The target was ORF41: MEFPGADKVIVLDTAVGGGKMKHLALRKPMPGDLRGLKLLDVIQMDAGAVANLVPRIALNGFTAQHFYQLEPADLLEVMTEVATFFTKEQLPTQ

The starting binder was a nanobody (VHH): DVQLQESGGGLVQAGGSLRLSCAASGSVLDFRSMGWWRQAPGKEREFVARIFRLGIVLLADSVKGRFTISIDSAENTLALQMNRLKPEDTAVYYCFARSSERYWGQGTQVTVSS

The site on ORF41 had three parts: a strand and loop from K8 to D13, a helical face from A73 to T84 bearing the acidic E77 and E81, and a tail from E89 to Q94. The binder's CDR3 met the first, CDR2 covered the helix, and CDR1, CDR2 and framework residues held the tail. Numbering is sequential along each chain, not by an antibody scheme. All structures and binding outcomes here were computed, and none was measured.

## Round 1: S33M

The S33M variant showed poorer predicted binding. In CDR1, S33 had only grazed the target's L91, and with methionine no reliable pose emerged. The longer side chain may have lacked room.

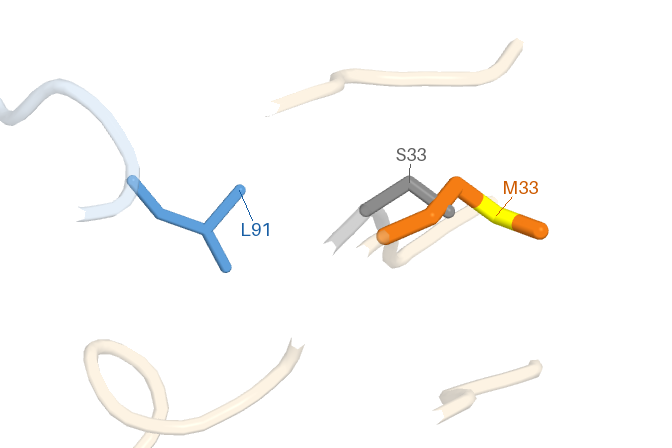
S33M near target L91, with the old side chain gray, the new one orange and target residues blue. These views use one predicted model apiece and draw its polar contacts as dashes; only those that persist from model to model count as bonds in the text.

## Round 2: L29A, F52L, L54Y, R98Y

With L29A, F52L, L54Y and R98Y together, modelled binding got far worse. The original residues had reached all three parts of the site, including salt bridges from R98 to the target's D13 and E77. The variant's placement was uncertain, and no single swap could be blamed.

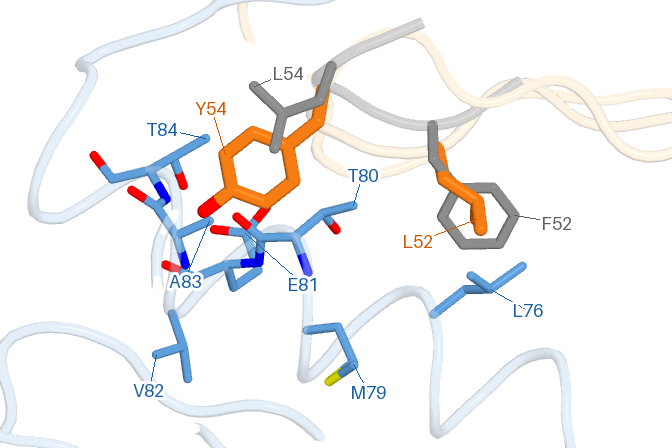
L54Y and F52L, laid onto the earlier pose, near target L76, T80 and T84.

## Round 3: L58A

L58A in CDR2 was predicted to disfavor binding. Leucine had rested against A73 and L76 on the target helix. Alanine probably covered too little of this nonpolar patch, although it yielded no dependable pose to inspect.

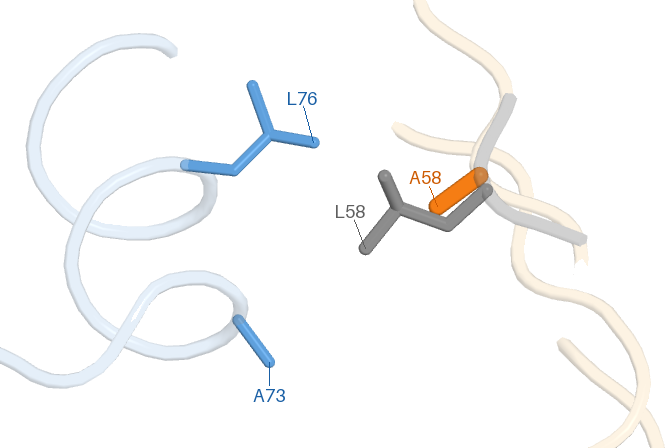
L58A beside target A73 and L76.

## Round 4: M34W, F52I, R53M, L58M

The variant carrying M34W, F52I, R53M and L58M showed much poorer computed binding. M34 had touched the target's L91, while the other three lay against its helix. Losing both the F52 ring and the R53 salt bridge to target E81 may have hurt, but the complex could not be modelled with confidence.

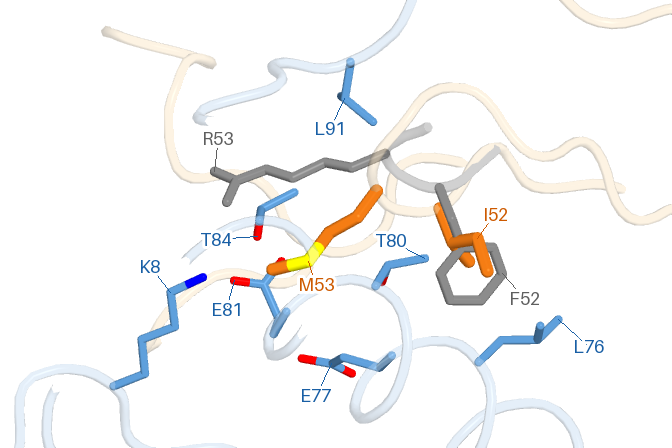
R53M and F52I, laid onto the earlier pose, near target L76, E77, E81 and T84.

## Round 5: S33G

With S33G, predicted binding got worse. Serine's faint contact with target L91 did little to explain this, and the glycine variant had no settled pose. Since a larger and a smaller residue both fared worse, serine may have helped shape CDR1.

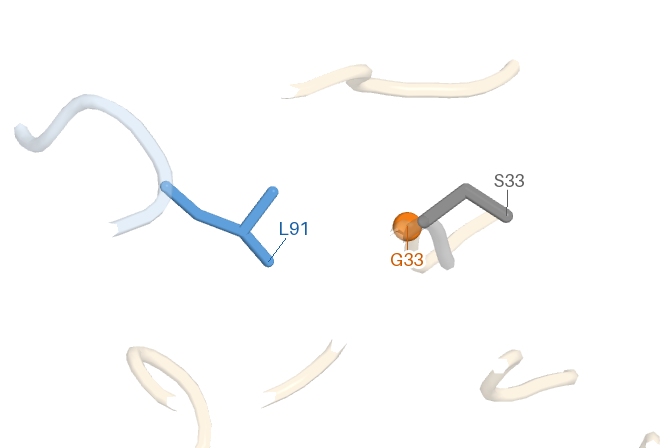
S33G beside target L91.

## Round 6: D30P, S33D, I51K, L54A

Together, D30P, S33D, I51K and L54A strongly disfavored modelled binding. D30 had hydrogen-bonded to the target's Q90, I51 had lain against its P92, and L54 against its T80, T84 and E89. No trustworthy pose remained. Lost nonpolar contact or new charges could have contributed, but the effects were inseparable.

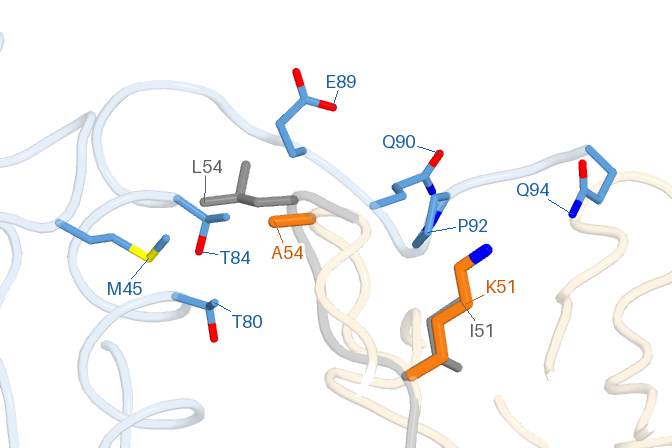
L54A and I51K, laid onto the earlier pose, near target T80, T84, E89 and P92.

## Round 7: R53N

The R53N variant showed poorer predicted binding. In CDR2, R53 had formed a salt bridge with the target's E81 and leaned on its T84 and L91. Short, neutral asparagine left the pose uncertain, suggesting that arginine's reach and charge outweighed any repulsion from the nearby target K8.

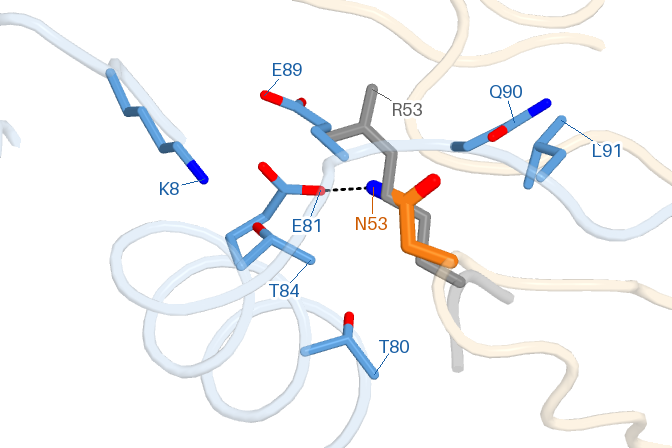
R53N among target K8, E81, T84 and L91.

## Round 8: L29Q

With L29Q in CDR1, computed binding stayed about where it was. Glutamine kept leucine's contacts with target Q90 and T93 and the main-chain hydrogen bond to target L91. An extra bond to that residue's backbone brought no evident gain, and the starting sequence remained the best design so far.

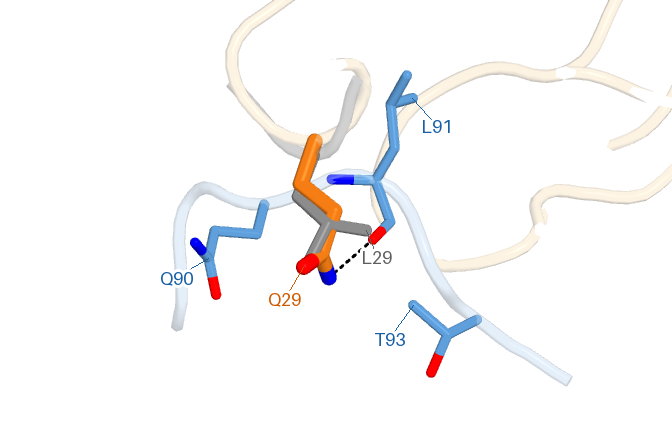
L29Q beside target Q90, L91 and T93.

## Round 9: I51W

I51W in CDR2 disfavored predicted binding. Isoleucine had sat against P92 in the target's tail. Tryptophan may have been too bulky there, though no reliable structure was available to show it.

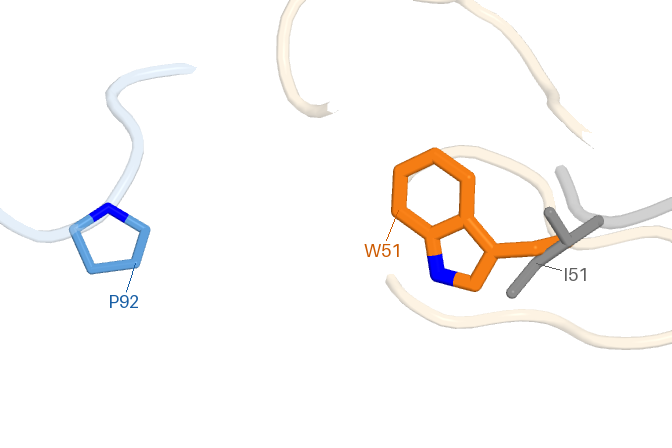
I51W beside target P92.

## Round 10: R98K

The R98K variant showed far better predicted binding and became the best design so far. In CDR3, arginine had bridged the target's D13 and E77. Lysine kept the E77 salt bridge and the hydrogen bond to the target's V11 backbone, lost the D13 bridge, and shifted its packing from V11 to E77.

Elsewhere, the binder's R53 gained contacts with target E89 and Q90, while its D30 and L54 lost some of theirs. A smaller cation may have let the interface settle differently, but these exchanges did not clearly explain so large a gain.

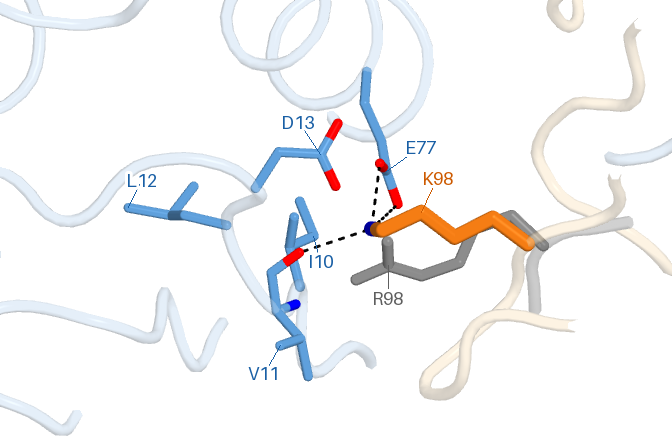
R98K among target V11, D13 and E77.

## Round 11: L29V, D30G, F31G, F52R

With L29V, D30G, F31G and F52R, modelled binding got far worse, and no convincing pose was found. Two glycines may have loosened CDR1 beside the target's tail, while arginine put a charge where F52 had covered target A73 and L76. Neither possibility was tested alone.

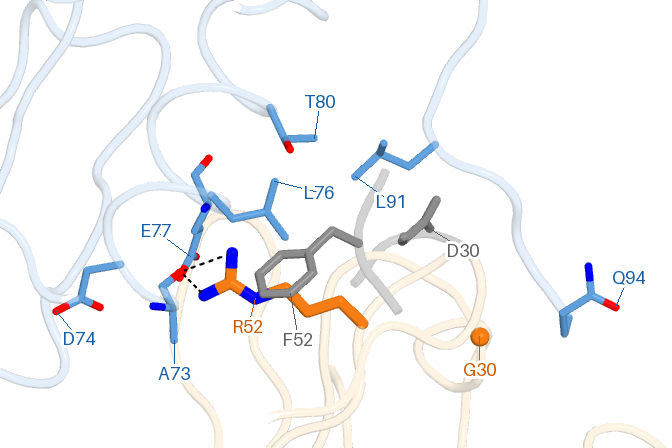
F52R and D30G with target A73, L76, E77 and L91.

## Round 12: F52Y

F52Y in CDR2 favored predicted binding and was carried forward with R98K. The ring still lay against the target's A73, L76 and E77, and tyrosine added a hydrogen bond to the A73 backbone. The binder's I56 also gained contact with target T80. The hydroxyl probably supplied a polar anchor without sacrificing aromatic packing.

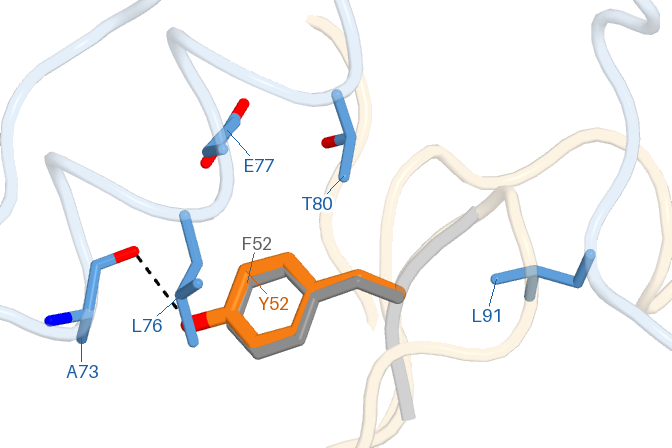
F52Y against target A73, L76 and E77.

## Round 13: R53H

The R53H variant showed much poorer computed binding. Histidine retained most of the packing, but the salt bridge to target E81 became a hydrogen bond, and the bond to the target's E89 backbone vanished. Other losses included the salt bridge from binder R32 to target E77. As with asparagine, a shorter, largely neutral side chain seemed a poor substitute.

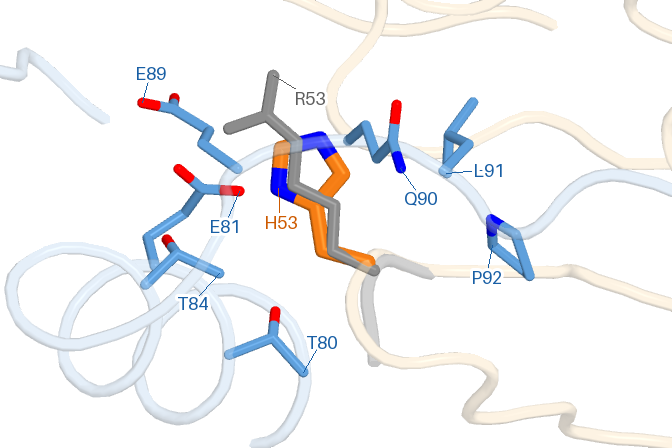
R53H among target E81, T84, E89 and L91.

## Round 14: L29S, R32Y, V57T, R102E

With L29S, R32Y, V57T and R102E, predicted binding got better, and all four joined the best design so far. In CDR1, Y32 gave up arginine's salt bridges to target E77 and E81 but packed against both, as well as target V9 and I10, keeping the hydrogen bond to the V9 backbone. The binder's S33 gained a hydrogen bond to E77, which its K98 released, and its S100 gained contact with V9.

S29 lost its hold on target L91 and T93, T57 made no lasting contact, and E102 replaced a salt bridge to target D13 with a like-charge pairing. Tyrosine was a plausible source of the gain, but no variant isolated it.

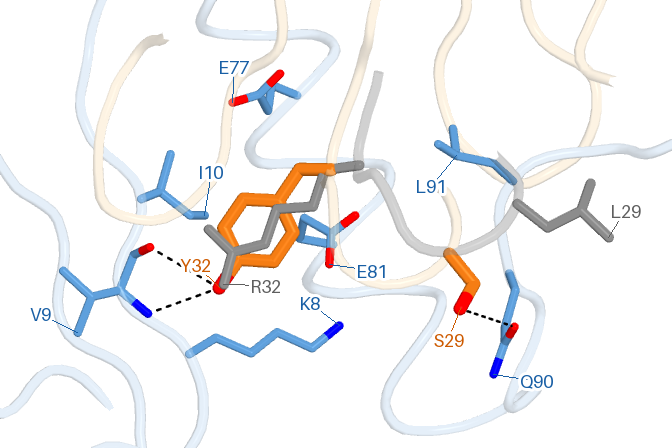
R32Y and L29S with target V9, I10, E77, E81 and Q90.

## Round 15: F31G, R53Y, G55R, S99N

F31G, R53Y, G55R and S99N, spread across the three CDRs, strongly disfavored modelled binding. Only R53 had made substantial contacts, including its salt bridge to target E81. Its loss fitted earlier rounds, but the pose was unresolved and the other swaps could have altered loop shape.

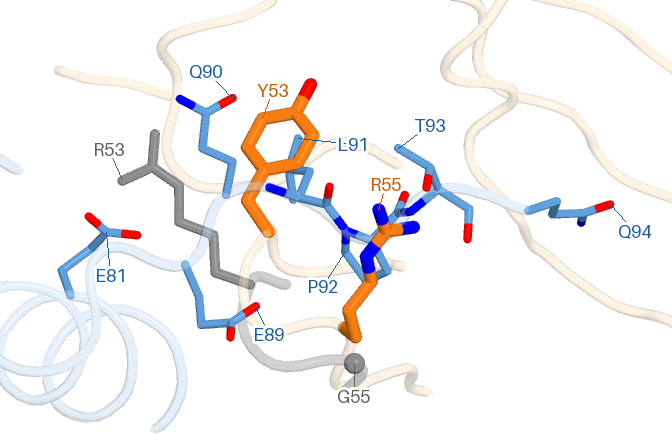
R53Y and G55R, laid onto the earlier pose, near target E81, L91 and P92.

## Round 16: Y52R, R53Q, L54Q, E102S

The variant with Y52R, R53Q, L54Q and E102S showed far poorer predicted binding and could not be placed reliably. Three consecutive CDR2 residues that had covered the target helix changed at once. Any relief of repulsion between binder E102 and target D13 apparently failed to compensate.

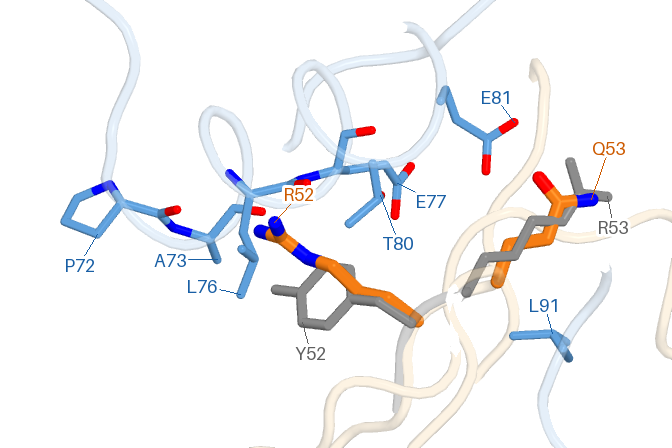
Y52R and R53Q, laid onto the earlier pose, near target A73, L76, E77 and E81.

## Round 17: Y32T, I51L, Y52G, K98Y

With Y32T, I51L, Y52G and K98Y, computed binding got much worse. The swaps removed two rings that had lain against the target and the charge that by now paired with its D13. Without a credible pose or separate tests, the cost could not be divided among them.

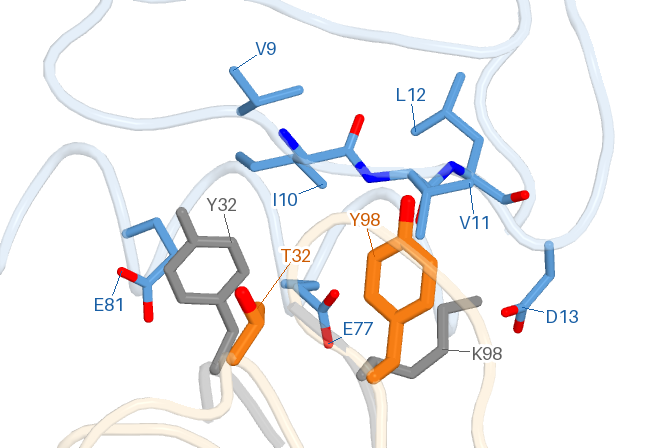
Y32T and K98Y, laid onto the earlier pose, near target V9, V11, D13 and E77.

## Round 18: S100G

S100G in CDR3 strongly disfavored predicted binding. Serine had nestled against target V9 and shared a main-chain hydrogen bond with it, whereas glycine only skimmed V9 and V11. The binder's Y32 also lost contact with V9, and its R53 with target Q90. Glycine can make the same backbone bond, so added flexibility may have undone the pairing.

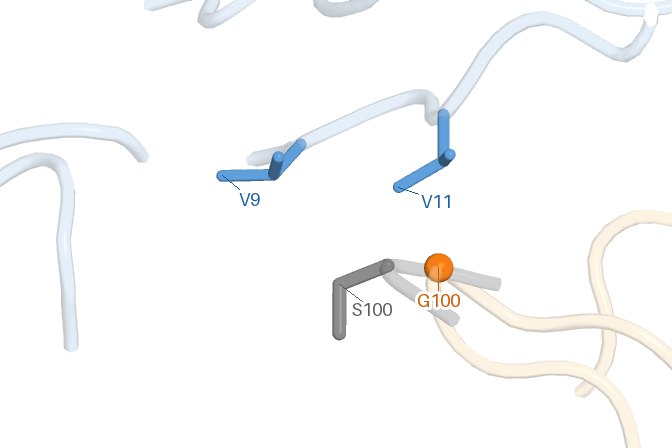
S100G beside target V9 and V11.

## The resulting design

The best design overall came from round 14. It carried L29S, R32Y, F52Y, V57T, R98K and R102E, had a confidently modelled interface, and was predicted to bind far better than the start.

Its sequence was: DVQLQESGGGLVQAGGSLRLSCAASGSVSDFYSMGWWRQAPGKEREFVARIYRLGITLLADSVKGRFTISIDSAENTLALQMNRLKPEDTAVYYCFAKSSEEYWGQGTQVTVSS

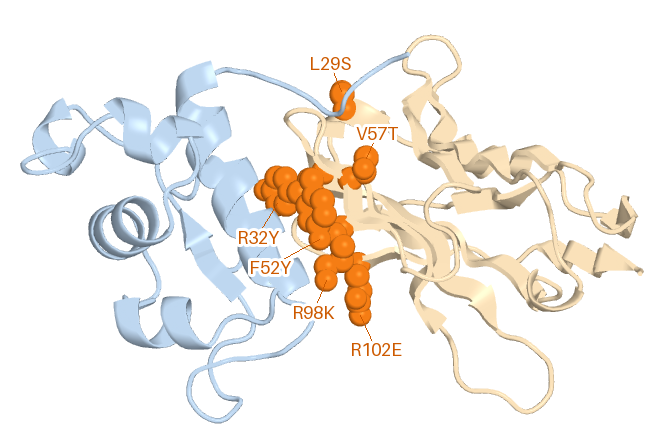
The whole final complex, with the target pale blue, the binder pale orange and side chains that differ from the start as orange spheres.

The predictions favored a binder that held all three parts of the site. Against the target helix, they favored tyrosine at binder position 52 for packing and a hydrogen bond, and arginine at 53 to reach target E81, supported by nonpolar L54 and I56. Along the strand and loop, they favored lysine over arginine at 98 and serine over glycine at 100. The binder's R50 and Y32 spanned these two regions, though neither was tested alone. Its M34, I51 and framework S70, I71 and S73 held the tail, while position 29 tolerated polar residues.

The predictions argued against shorter, neutral residues at 53, methionine or glycine at 33, tryptophan at 51, alanine at 58, and replacing several CDR2 contact residues at once.